The target is a putative signal peptide protein from Oliverunavirus: MKFIIALIIGVLYAGNVTAQNQYVSTDNYGGLVHQYIEAAEILEEFQTLVVFDKACVSACTIYLSTEYTFPKCMKKGTIFGFHKPRFTKDTKVKDQNYLDLMIRAMWNSYPQPIKDYLTIHGWPEGNKYTIMLDKDMEGVLPYC

The starting binder is a 64-residue minibinder: MRFLKKEKNEEYEVEMPPESEEDREFFKKYVKIYAKKNDDDDDDDDEEIEKELDELMKEFNKKR

The two are predicted to dock like this:
């Protein structure tokens, strides 16, 4: 009787454990801002654990937005690279007001420790970068 | 950023990629050098590796 009850209890607890879906972002150098926003909305919907590995540069840093609640962690040695968004070269009408809105929205989305770091070290235009090492990100992300 | 889904204009495509393949190669190199620091249990090399990373970043930014 006791062994049967213990077996049943163990099965019930194992049955209640759900594997969390995981997305590993490795060597991610960014791209089109709207594609990253769409990806972040999917990650948010499923509450997918995002694992940052090696590098998260440019549009990848959209995943750090405080607007999203999906869990996040970083592998030891991951670096994070920041610069401002820009219009693609194929954009015909470059409405600076729209770009300024994007820049402001991105700034407001970053966690405060990132804002503090970029205030001190710069948040440059797209041909330069400010890097935060994993040790600089400890106030933002846990290690995996 | 989420409110920008509603503000998307198909005429205004915005990007944040590295500027060039040179920039991607820089980050790959930076990560490799930094990984040496994290894989090495001996702290004696850490200062030299950090200097190497600082010099790499300075040279990269100097050319920009």
């Amino acid at each position: 009787m006791k062994f049967i009850i213990a077996l049943i209890i163990g099965v019930l607890y194992a049955g209640n454990v759900t594997a969390q879906n995981q997305y590993v972002s490795t060597d991610n150098y960014g791209g089109l801002v709207h594609q990253y926003i769409e990806a972040a909305e999917i990650l948010e919907e499923f509450q997918t654990l995002v694992v940052f590995d090696k590098a998260c540069v440019s549009a990848c840093t959209i995943y750090l937005s405080t607007e999203y609640t999906f869990p996040k962690c970083m592998k030891k040695g991951t670096i994070f690279g920041f610069h401002k968004p820009r219009f693609t070269k194929d954009t015909k009408v470059k409405d600076q007001n729209y770009l300024d809105l994007m820049i402001r929205a991105m700034w407001n989305s970053y966690p405060q420790p990132i804002k503090d770091y970029l205030t001190i070290h710069g948040w440059p235009e797209g041909n330069k970068y400010t890097i935060m090492l994993d040790k600089d990100m400890e106030g933002v992300l846990p290690y995996c | 950023m989420r409110f920008l889904k509603k503000e998307k204009n198909e005429e205004y495509e915005v990007e944040m990629p590295p500027e060039s393949e040179e920039d991607r190669e820089f980050f790959k190199k930076y990560v490799k050098i930094y990984a040496k620091k994290n894989d090495d249990d001996d702290d004696d090399d850490d200062e030299e590796i950090e200097k190497e990373l600082d010099e790499l970043m300075k040279e990269f930014n100097k050319k920009r």

The binder's long opening loop runs past the target's helical residues I37, M102 and A105 and along its H83–T88 loop. Two binder helices cover a second patch around target I79, Y129 and I131.

All structures and outcomes here are computed, and none has been confirmed by experiment. Each trial mutates the baseline, the best binder so far.

## Trial 1

With E15L swapped in, does the binder hold the target any differently?

Result: Not really; predicted binding is about the same. Leucine gives up this loop position's salt bridge to target R86 but keeps the backbone hydrogen bond and lies against target G31 and L32. The charge appears dispensable.

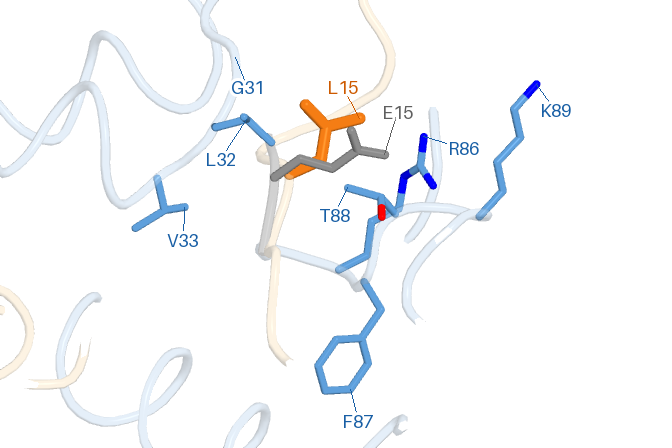
E15L near target L32 and R86, with the old side chain gray, the new one orange and target residues blue. Here and below, any dashes link polar atoms that lie close in one sampled model; a bond that most other predictions lack is treated as absent in the text.

## Trial 2

With V31I, does the binder fare better or worse against the target than the baseline does?

Result: Worse, by prediction. In the first helix, isoleucine keeps valine's contacts with target K54 and I79 and adds A55, while the binder's loop loses some contact with target L32 and K84. The local contacts do not explain the decline.

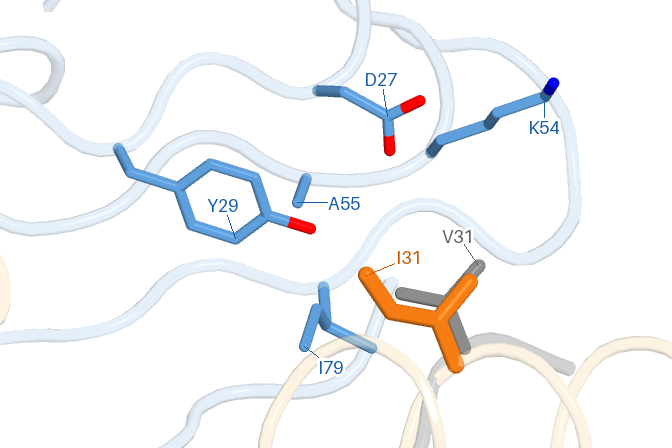
V31I beside target K54, A55 and I79.

## Trial 3

What does E15K+M16R+P17Y do to binding?

Result: It severely impairs predicted binding, and no reliable complex emerges. Lysine may repel target R86, and arginine puts a charge where M16 nestled among target V33, A59 and M106. No single mutation can be blamed.

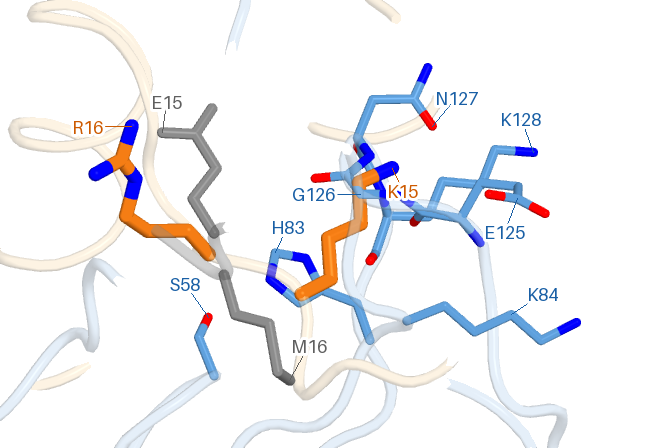
M16R and E15K laid onto the earlier design's pose, near target S58, H83 and K84.

## Trial 4

Is binding lower or higher after P17A?

Result: Much higher in the prediction, so P17A enters the baseline. Proline rested against target R86, whereas alanine forms a backbone hydrogen bond to it. Removing the ring frees the backbone, which plausibly lets the loop settle into that bond.

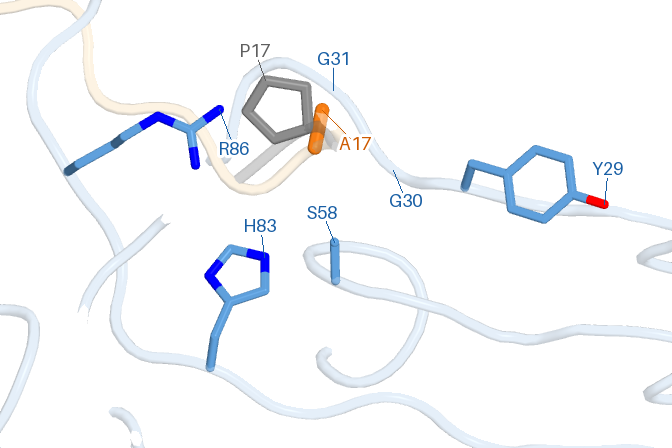
P17A near target G31 and R86.

## Trial 5

Following D23P, how does the binder compare with the baseline?

Result: It is predicted to bind worse. Aspartate only grazed target N127, and proline only grazes target Y129. These faint contacts explain little, but proline lacks a backbone NH and may disturb the first helix.

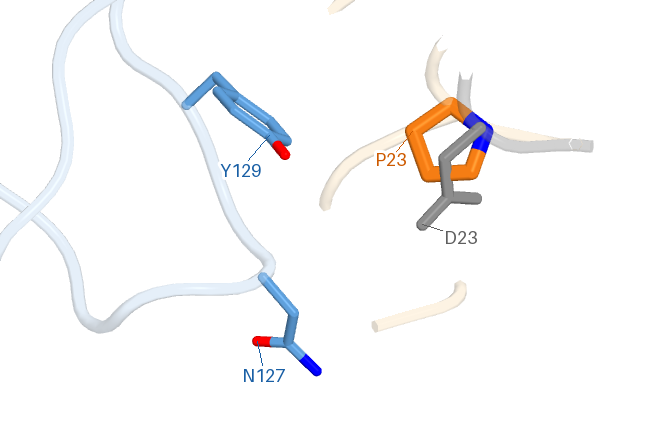
D23P near target N127 and Y129.

## Trial 6

Would M1L count as affinity maturation?

Result: No, predicted affinity stays flat. Leucine keeps methionine's contacts with target I37, A105 and M106 and adds I62 and S109. This largely nonpolar pocket seems to accept either side chain.

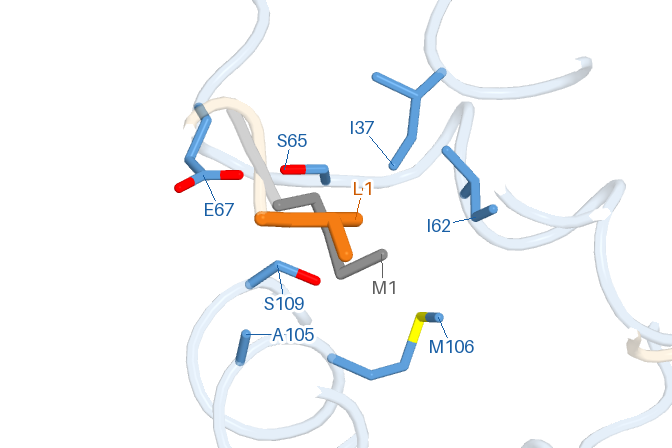
M1L among target I37, I62, A105 and M106.

## Trial 7

Does swapping in F3I+E7S+E11D change the binder's hold?

Result: Not appreciably, in the model. Binder position 3 loses target L101 and A105, and binder R2 loses its salt bridge to target E41. Loop positions 7 and 11 have at most fleeting contact before and after. The lost interactions look nonessential.

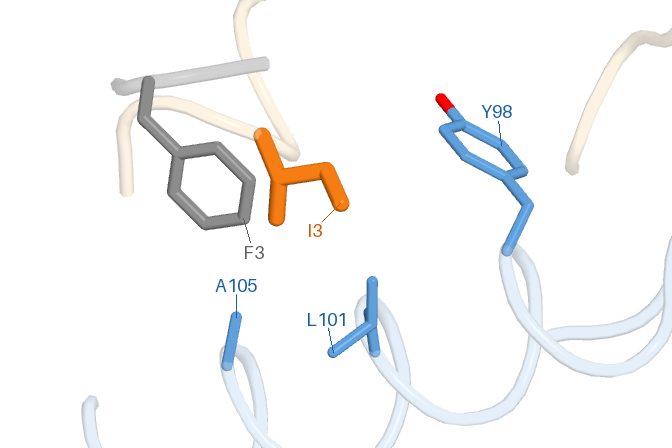
F3I near target L101 and A105, with the old binder laid onto the new pose.

## Trial 8

Is binding better or worse with R2Y+E15D+F27N?

Result: Far worse by prediction, with no dependable placement on the target. Tyrosine removes the charge that paired with target E41, aspartate shortens the reach toward target R86, and asparagine replaces a ring lying on target Y29, V57 and Y129. Losing that hydrophobic cover could be costly, but it is not tested alone.

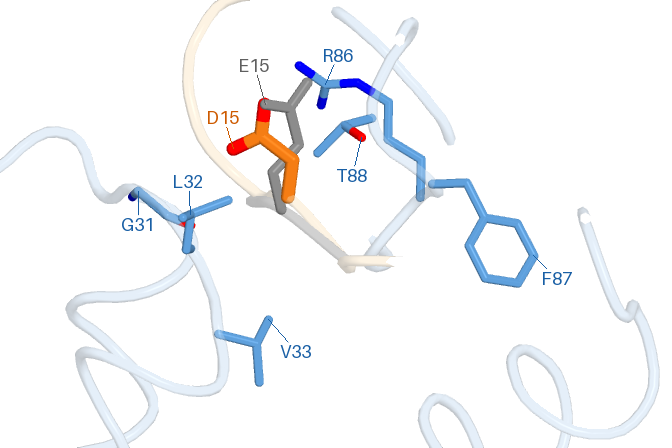
E15D near target L32, R86 and T88.

## Trial 9

How does V14Q+V31W+F60M affect binding?

Result: It greatly weakens predicted binding. Glutamine at 14 keeps target V33 and F87 but loses P85, Y98, L99 and M102. Tryptophan at 31 adds a hydrogen bond to the backbone of target G77, and methionine at 60 stays on target Y129. A polar group in valine's greasy pocket is the likeliest cause, though unproven.

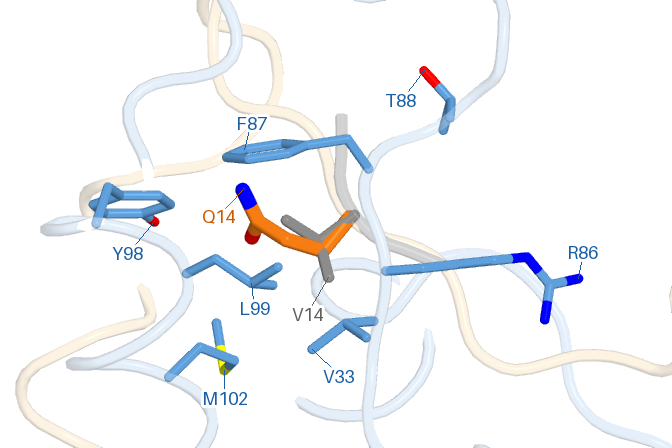
V14Q among target V33, F87, Y98 and M102.

## Trial 10

Does R2E+Y12R+A17R lower or raise binding?

Result: Neither; predicted binding is essentially the same. Glutamate at 2 loses the salt bridge to target E41, while arginine at 12 trades contact with target F87 and V93 for a salt bridge to D95. These effects may offset each other. Arginine at 17 preserves the backbone bond to target R86, suggesting that bond does not require alanine.

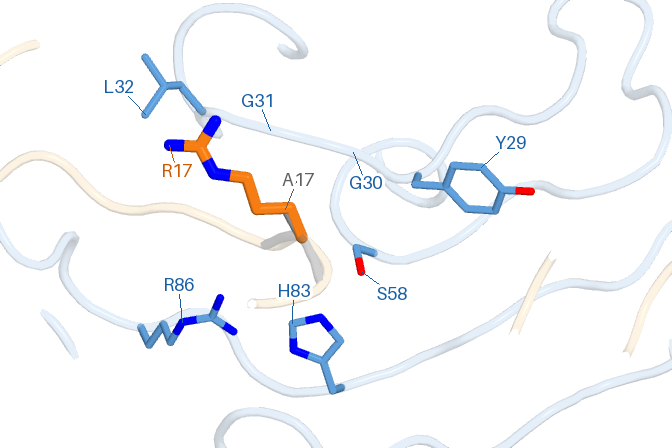
A17R near target G31 and R86.

## Trial 11

How does M1L+M57L+R64Q compare with the baseline?

Result: It is predicted to bind better, and all three mutations carry forward. Binder L1 again reaches target I62 and S109, and L57 keeps methionine's contacts with target Y129 and I131. At the binder's end, Q64 gains a hydrogen bond to target N127 and removes a positive charge beside target K128. M1L alone was neutral, so the gain probably involves the other mutations, separately or together.

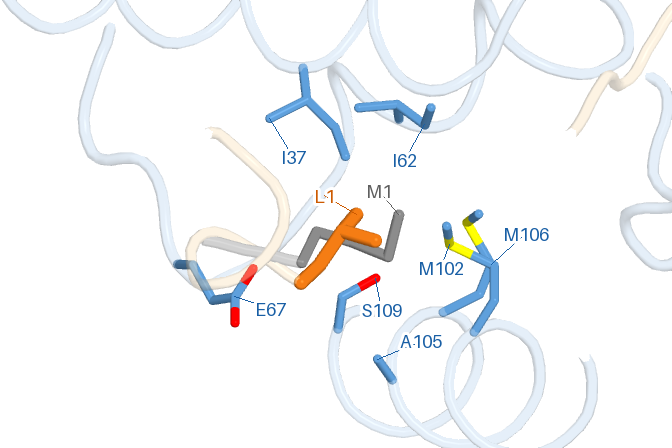
M1L among target I37, I62, M106 and S109.

## Trial 12

Would Y12L+E15I+F27Y be considered affinity-maturing?

Result: No, it sharply erodes predicted affinity. Leucine at 12 loses a hydrogen bond to target D95, isoleucine at 15 loses the salt bridge to target R86, and tyrosine at 27 adds contact with target I79. Binder E19 and D23 also lose hydrogen bonds to target N127. Tyrosine's hydroxyl may suit its nonpolar patch poorly, but the contacts identify no clear culprit.

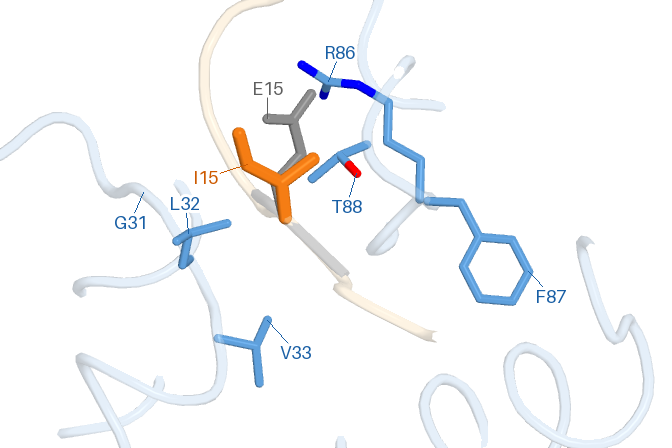
E15I near target G31, L32 and R86.

## Trial 13

If F3I is swapped in alone, does the hold differ?

Result: Not really; modelled binding is much as before. The smaller isoleucine again falls away from target L101 and A105, suggesting phenylalanine contributes little there.

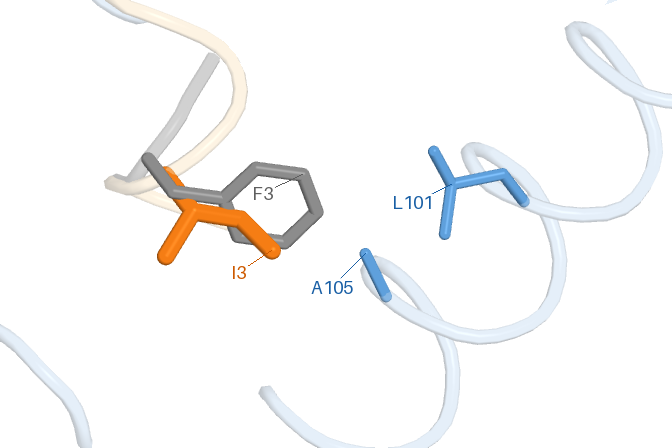
F3I beside target L101 and A105.

## Trial 14

Is the L4F+K8I+E13D variant a stronger or a weaker binder than the baseline?

Result: Neither; predicted binding is about equal. Phenylalanine at 4 spreads from target M102 onto Y98, L101 and A105, while isoleucine at 8 leaves target H34. Aspartate at 13 keeps the backbone bonds to target T88 and T91, which may matter more than side-chain length.

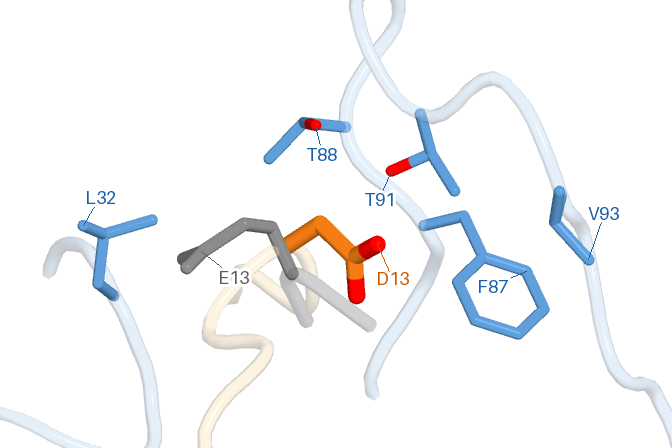
E13D near target T88 and T91.

## Trial 15

What does R2S+P18K+L57Y do to binding?

Result: It drastically impairs predicted binding, leaving no trustworthy arrangement. Serine cannot form arginine's salt bridge to target E41, lysine replaces a rigid proline resting on target Y29, and tyrosine adds bulk by target Y129 and I131. That salt bridge was expendable earlier, so suspicion leans toward the other two mutations.

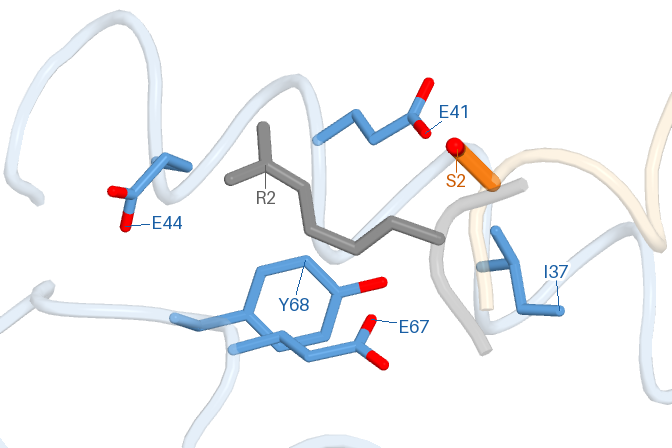
R2S near target E41, E67 and Y68.

## Trial 16

Is binding lower or higher after V31Q?

Result: Neither; the prediction hardly moves. Glutamine keeps target K54 and I79 and hydrogen-bonds to the backbone of target G77, while binder Y34 loses target I79. With isoleucine worse and glutamine tolerated, shape may matter more here than hydrophobicity.

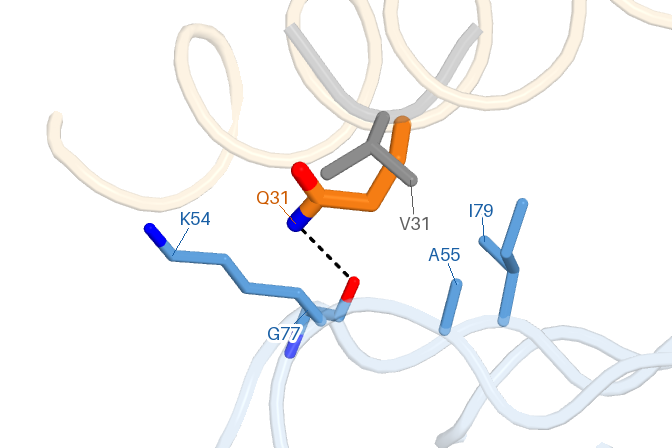
V31Q beside target K54, G77 and I79.

## What the target wants

The best design carries M1L+P17A+M57L+R64Q and is predicted to bind far better than the start: LRFLKKEKNEEYEVEMAPESEEDREFFKKYVKIYAKKNDDDDDDDDEEIEKELDELLKEFNKKQ

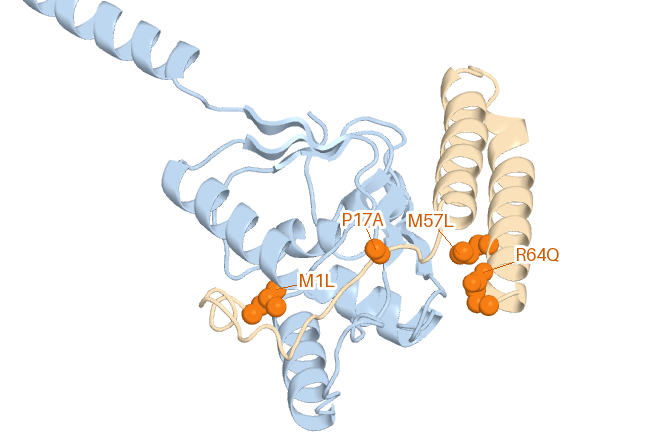
The final complex, with the target pale blue, the binder pale orange and the changed side chains as orange spheres.

The predictions favor a binder loop whose residues 13–17 make backbone hydrogen bonds to the target, including T88, V33, A59 and R86. The clearest gain comes from replacing proline at 17 with alanine. Binder V14 and M16 occupy largely nonpolar pockets and are best kept hydrophobic, although neither is tested alone.

On the second patch, the favored design has F27 against target Y29, V57 and Y129, leucine at 57 on target I131, and neutral glutamine at 64 beside target N127 and K128. At the other end, binder position 1 takes leucine or methionine, and positions 2 and 3 appear forgiving.

The predictions argue against proline at binder positions 17 and 23 and isoleucine at 31. They also urge caution with combinations that alter binder residues 14–18, since every large loss includes such a mutation.